# Fitting a nanobody to a bacterial nucleotidyltransferase domain

The surface this nanobody came to cover, on a bacterial nucleotidyltransferase domain-containing protein, consisted mainly of the N-terminal helix, a short strand and the helix following that strand. Hydrophobic side chains lay among charged ones.

Target sequence: MKSSAELDMVAGLADFLRSDENVIFAILFGSTAKGLSRKGSDLDVAISFREPPEGLEILAYIRSLSERAGRDVHLTILNSASALLRHQVMKYGRPITIKDRREYIGFREKTITDYQEYKYISGMNVYD

Starting nanobody: EVQLVESGGGLVQAGGSLRLSCVASGIIDSLIYMAWYRQPPGNERDWVATIVDGFPSYADSVKGRFTVSRDNAKNTLYLQMNSLEPEDTATYYCWDYDRKIWGQGTLVTVSS

Predicted starting complex, target first:
Amino acid sequence: MKSSAELDMVAGLADFLRSDENVIFAILFGSTAKGLSRKGSDLDVAISFREPPEGLEILAYIRSLSERAGRDVHLTILNSASALLRHQVMKYGRPITIKDRREYIGFREKTITDYQEYKYISGMNVYD
Amino acid sequence: EVQLVESGGGLVQAGGSLRLSCVASGIIDSLIYMAWYRQPPGNERDWVATIVDGFPSYADSVKGRFTVSRDNAKNTLYLQMNSLEPEDTATYYCWDYDRKIWGQGTLVTVSS
């Protein structure tokens, strides 16, 4: 049974991120995005910021997220994430807030293009 | 006070289609952050689809077959289910992330 604790966690994070004017959009990904068990240790949250946090601000933001989630949070700052990581976030993640539709569409389009280039440059024999 | 009411469930043959509705009763501005979940008989409630500000996402098991959409003028969330399989048999629930409320569910039974 999917627990109410997991739903409360997701809803609480959504509330927090929606209220933060510095957040453009946020995506829950990794095992938690698929509704997997509470046994997962970390919660994977990917965020696009208006002004990305730097240095100690990153640690402070992670603590805020972790307090709202009730567990450790791994933060991915999408503004500077690799093509592979952005692809994984897009493919397997589920958005929990989108405050700017044009920016989100642009992120999706750029991620598709960048991932195609990544595969080509890497010489991969695998097609996704 | 806002309540969610699902409807549109029923018995359908495999390969068939069904459209579920989730209507928000009460005074409400919009349905921005909504999801569909389902609970198969004897199993846990599983995520099916989410729509956030008009952008949908889907569980792997339903991609390409199910479509979530929203009509804000009618305060209604839809789930169009095509190419139904017996494994899709479940009680389907809508969820409002902002208001943290569930609907009461609508039963979908897919026979072979």

Residues are numbered sequentially along each chain, without an antibody numbering scheme. Every structure and outcome here was computed, and nothing was measured. The starting nanobody had no reliably predicted placement on the target, and each mutant was made from the best design so far.

## Isoleucine 32 to tyrosine and serine 57 to asparagine

This double mutant ranked better than the start and was carried forward. In CDR1, Tyr32 lay against target Arg18 and hydrogen-bonded to the backbone of Ile98. In CDR2, Asn57 touched target Pro95 and hydrogen-bonded to the backbone of Gly93. This comparison alone could credit neither mutation.

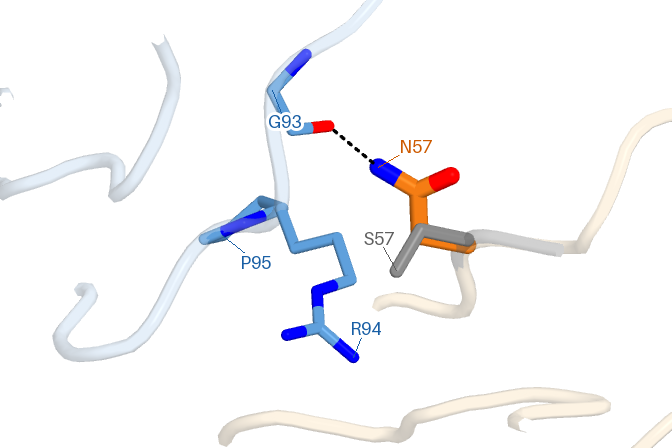
Serine 57 to asparagine near target Gly93, Arg94 and Pro95, with the old side chain gray, the new one orange and target residues blue. The close-ups each come from a single predicted structure, whose polar contacts are dashed; the text goes by what most predictions agree on, which may be fewer bonds.

## Aspartate 53 to tyrosine

Predicted affinity decreased sharply with tyrosine at this CDR2 position. Asp53 had held target Arg101 through a salt bridge and a backbone hydrogen bond. With a bulky neutral ring there, the nanobody could not be placed reliably, so aspartate stayed.

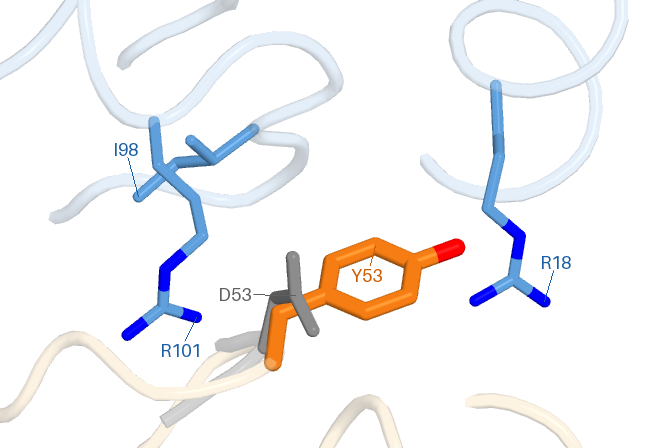
Aspartate 53 to tyrosine, overlaid on the earlier pose near target Arg18, Ile98 and Arg101.

## Threonine 50 to glutamine

The glutamine mutant was superior by the score and became the best design so far. In CDR2, Thr50 had only grazed target Pro95. Gln50 hydrogen-bonded to that residue's backbone and rested against Arg94, probably because its longer side chain could reach the strand.

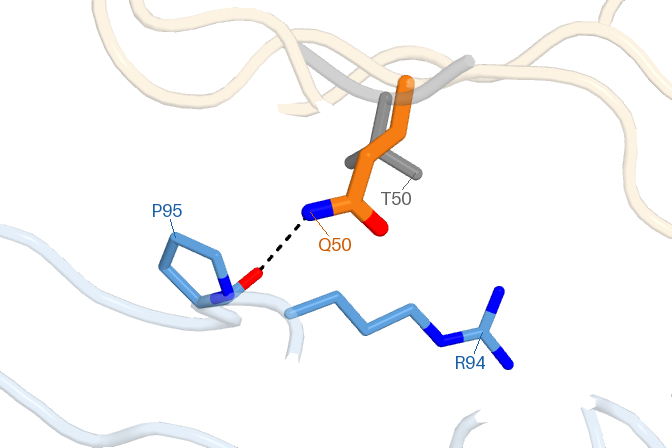
Threonine 50 to glutamine beside target Arg94 and Pro95.

## Tryptophan 95 to threonine

Threonine at this CDR3 position left the ranking about level and was not adopted. Trp95 had packed against target Leu7, which threonine merely brushed. In the binder's framework, Tyr37 traded target Leu7 for a hydrogen bond to Glu6, and Trp102 met target Ser3, perhaps compensating.

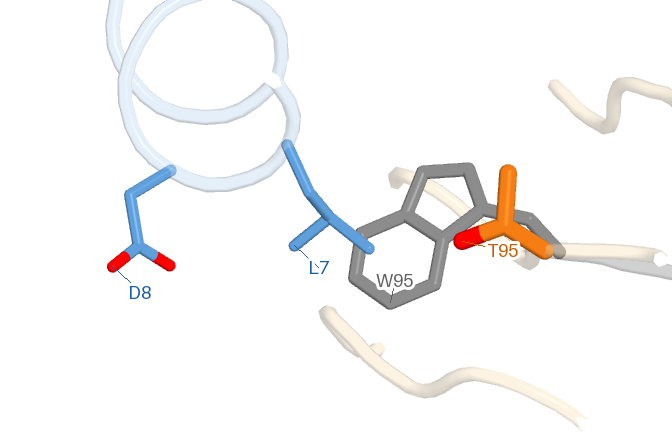
Tryptophan 95 to threonine beside target Leu7 and Asp8.

## Glutamine 50 to asparagine

With asparagine, the design ranked far worse, and glutamine was retained. Gln50 had reached target Arg94 and the Pro95 backbone, whereas the mutant had no dependable pose. Asparagine carries the same amide on a chain one carbon shorter, suggesting that reach mattered.

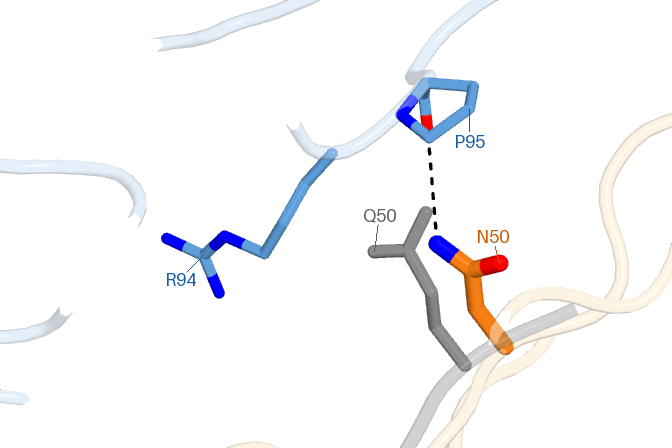
Glutamine 50 to asparagine beside target Arg94 and Pro95.

## Tyrosine 33 to aspartate

This CDR1 mutation caused a large decrease in predicted affinity and was dropped. Tyr33 had covered target Ala14 and Ile96, and no convincing complex emerged without it. A small charged group probably suited that nonpolar patch poorly.

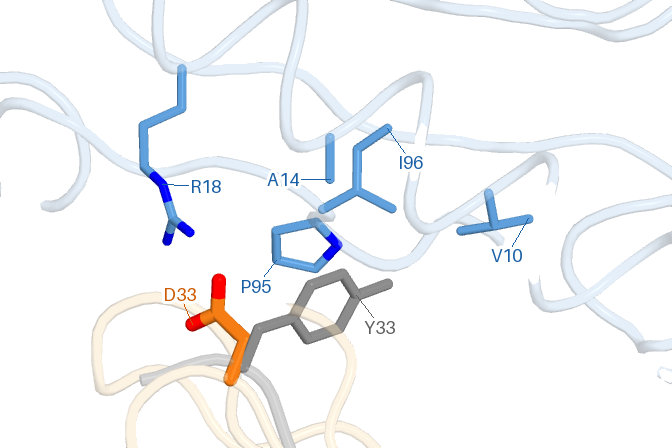
Tyrosine 33 to aspartate, overlaid on the earlier pose near target Val10, Ala14 and Ile96.

## Tyrosine 33 to alanine and asparagine 57 to serine

The pair was far inferior by the score, and neither mutation was kept. Tyr33 had packed against target Ala14 and Ile96, and Asn57 against Pro95. The mutant's placement was uncertain. Loss of the ring was a plausible cause, but the two effects were not separated here.

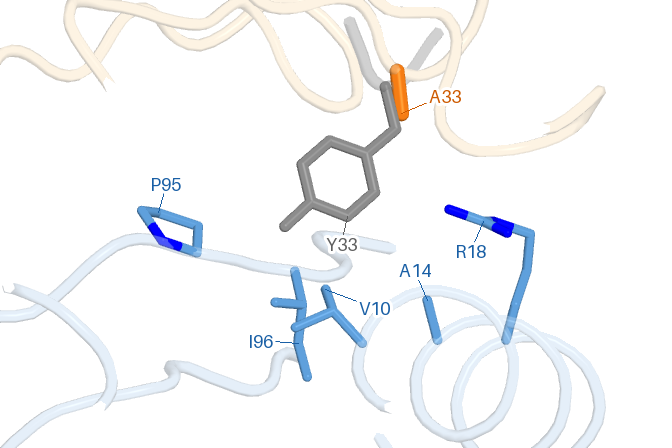
Tyrosine 33 to alanine near target Val10, Ala14 and Ile96.

## Aspartate 53 to asparagine

Predicted affinity increased with asparagine, which was carried forward. Asn53 gave up the salt bridge to target Arg101 but preserved the packing and backbone hydrogen bond there, and added a hydrogen bond to the Ile98 backbone. Unlike a carboxylate, an amide can donate hydrogen bonds, which may have outweighed the lost charge.

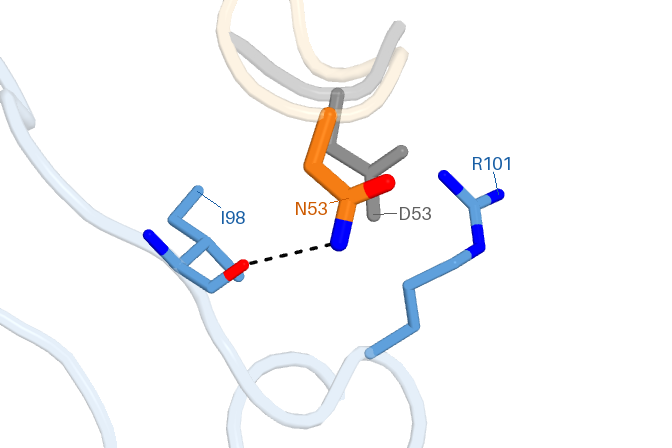
Aspartate 53 to asparagine beside target Ile98 and Arg101.

## Tyrosine 97 to leucine

Leucine in this part of CDR3 ranked worse and was set aside. Tyr97 had lain on target Val10 and Ala11, while leucine touched Ala11 and Ala14. Binder Tyr33, Tyr37 and Gln50 gained hydrogen bonds to target Arg94, but Tyr33 lost its contact with Ala14, and binder Val52 left Ile96 and Thr97. The new bonds apparently did not repay the lost packing.

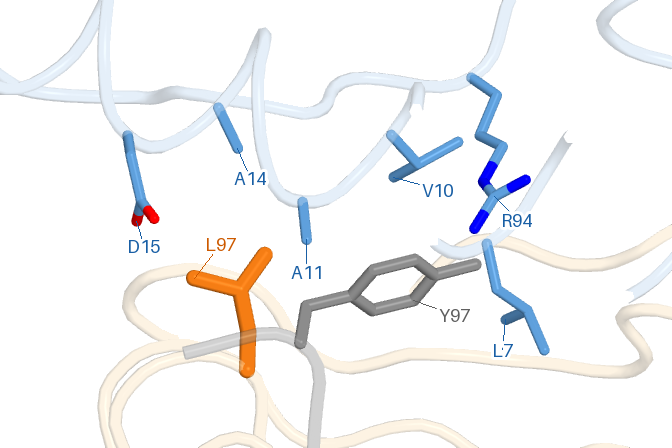
Tyrosine 97 to leucine near target Val10, Ala11, Ala14 and Arg94.

## Asparagine 53 to tyrosine

By the score, tyrosine was far inferior to asparagine, which stayed. The ring packed against target Thr97 and Ile98, and the backbone hydrogen bond with Arg101 survived. However, both position 53 and binder Tyr32 lost their hydrogen bonds to the Ile98 backbone, possibly through crowding.

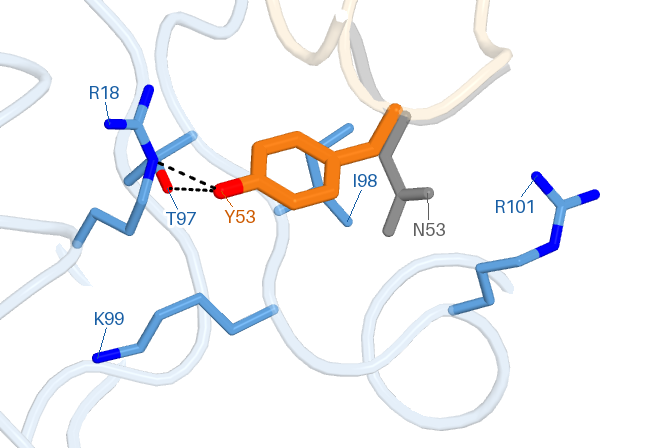
Asparagine 53 to tyrosine near target Thr97, Ile98 and Arg101.

## Aspartate 98 to glutamine

Predicted affinity decreased steeply with this CDR3 mutation, so it was discarded. Binder Asp98 had formed a salt bridge with target Arg18 while sitting near the like-charged Asp15. Neutral glutamine gave no trustworthy pose, suggesting that the attraction had outweighed any repulsion.

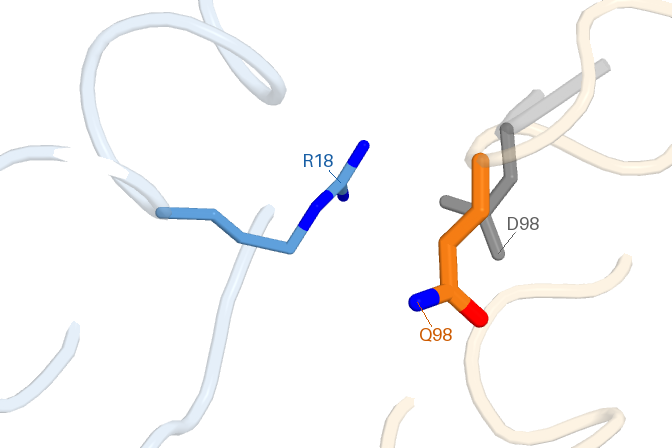
Aspartate 98 to glutamine beside target Arg18.

## Asparagine 57 to serine

Restoring serine alone ranked better, giving a new best design so far. Asn57 had packed against target Pro95, whereas serine only skimmed Arg94 and Pro95. Elsewhere, binder Gln50 and Tyr97 gained hydrogen bonds to target Arg94, as did binder Tyr37 to Glu6. The smaller residue may have let the surrounding interface settle.

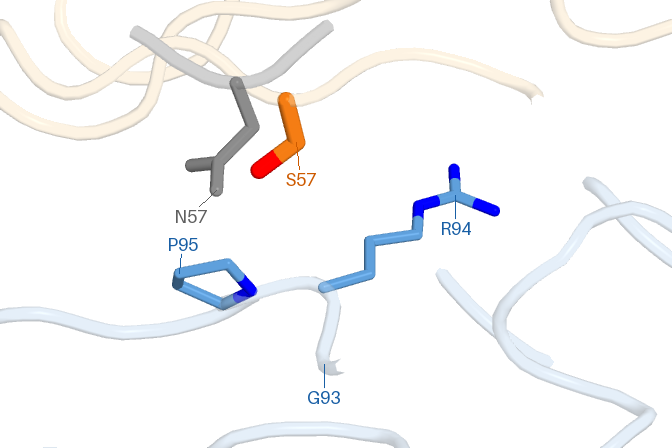
Asparagine 57 to serine beside target Gly93, Arg94 and Pro95.

## Lysine 100 to isoleucine

The isoleucine mutant ranked far worse and was not kept. In CDR3, Lys100 had rested on target Ala11 and formed a salt bridge with Asp15. Isoleucine offers neither that reach nor the charge, which could explain why no clear pose emerged.

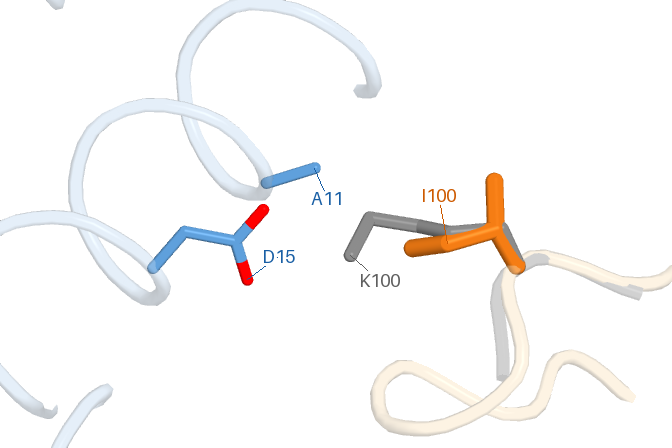
Lysine 100 to isoleucine, overlaid on the earlier pose near target Ala11 and Asp15.

## Tyrosine 32 to isoleucine

Returning to isoleucine greatly decreased predicted affinity, so tyrosine remained. Tyr32 had engaged target Arg18 and the Ile98 backbone, but isoleucine made no lasting contact. Neighboring binder Tyr33 also left target Val10, Ala14 and Ile96 for Arg18. Together with the serine reversion, this pointed to Tyr32 as the useful half of the first mutant.

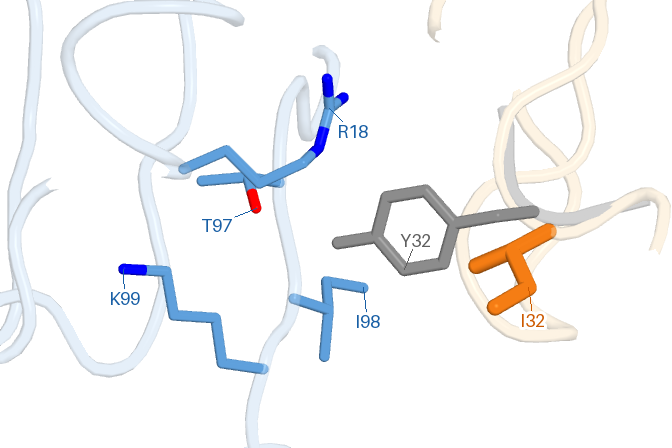
Tyrosine 32 to isoleucine near target Arg18 and Ile98.

## Tyrosine 32 to phenylalanine and asparagine 53 to arginine

This combination proved far inferior by the score and was dropped. Both original residues had hydrogen-bonded to the target's Ile98 backbone, and the mutant had no reliable placement. Phenylalanine lacks the hydroxyl, and arginine would bring positive charge near target Arg101. Either or both could have been responsible.

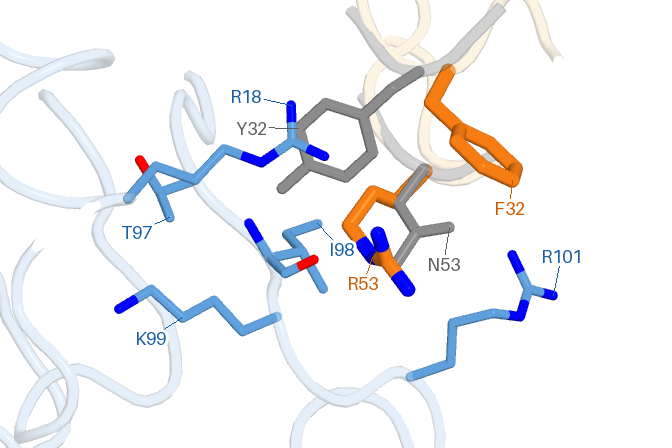
Tyrosine 32 to phenylalanine and asparagine 53 to arginine, overlaid on the earlier pose near target Arg18, Ile98 and Arg101.

## Asparagine 53 to alanine

Alanine ranked worse, leaving asparagine in place. It touched target Ile98 and kept the backbone hydrogen bond with Arg101, but a methyl group could not replace the amide's bond to Ile98. Binder Val52 also slipped from target Ile96 and Thr97 toward Pro95. A new salt bridge between binder Asp60 and target Lys34 was apparently insufficient compensation.

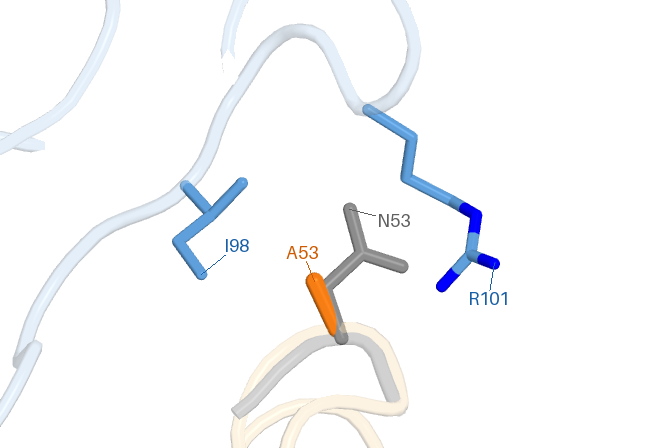
Asparagine 53 to alanine beside target Ile98 and Arg101.

## Valine 52 to phenylalanine

A large decrease in predicted affinity followed this CDR2 mutation, and valine stayed. Val52 had nestled against target Ile96, Thr97 and Ile98. In the mutant the nanobody moved, putting Phe52 against target Ile58, Ile62, Leu75 and Ile77 and breaking binder Tyr32's contacts. The ring was probably too large for the original site.

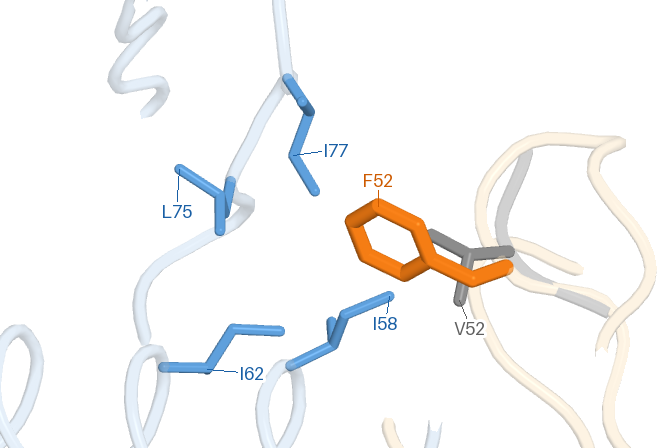
Valine 52 to phenylalanine, with the old binder overlaid on the new pose near target Ile58, Ile62, Leu75 and Ile77.

## Serine 57 to arginine

The arginine mutant ranked far worse and was rejected. Ser57 had made only glancing contact with target Arg94 and Pro95, and its replacement left the pose unresolved. Bulk, or repulsion from Arg94, may have been the cause.

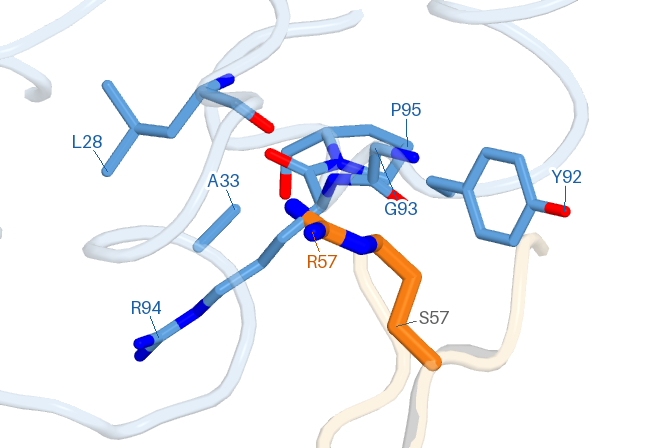
Serine 57 to arginine, overlaid on the earlier pose near target Tyr92, Gly93, Arg94 and Pro95.

## The resulting design

The best design overall carried isoleucine 32 to tyrosine, threonine 50 to glutamine and aspartate 53 to asparagine. It ranked far better than the start and had a confidently predicted interface.

Final nanobody: EVQLVESGGGLVQAGGSLRLSCVASGIIDSLYYMAWYRQPPGNERDWVAQIVNGFPSYADSVKGRFTVSRDNAKNTLYLQMNSLEPEDTATYYCWDYDRKIWGQGTLVTVSS

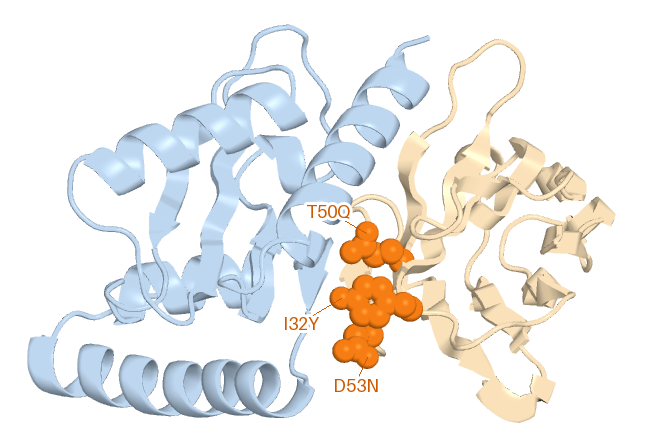
The whole final complex, with the target pale blue, the binder pale orange and side chains that differ from the start as orange spheres.

## What this target wants from a binder

Along the target's strand, the predictions favored side chains able to hydrogen-bond to backbone: binder Tyr32 and Asn53 at target Ile98, and the long amide of binder Gln50 at Pro95. They also preferred compact residues nearby, with valine at binder position 52 and serine at 57.

Over the N-terminal helix, they favored aromatic rings at binder positions 33 and 97, covering target Val10, Ala11 and Ala14. Complementary charges bordered this patch, with binder Asp98 facing Arg18 and binder Lys100 facing Asp15. Binder position 95 tolerated a smaller residue. Binder Phe55 packed against target Ile98, Arg101, Tyr104 and Ile105, and the framework added contacts, but these positions were never mutated.

The predictions argued against bulky residues at binder positions 52, 53 and 57, shortening Gln50, removing the rings at 32, 33 or 97, and neutralizing Asp98 or Lys100.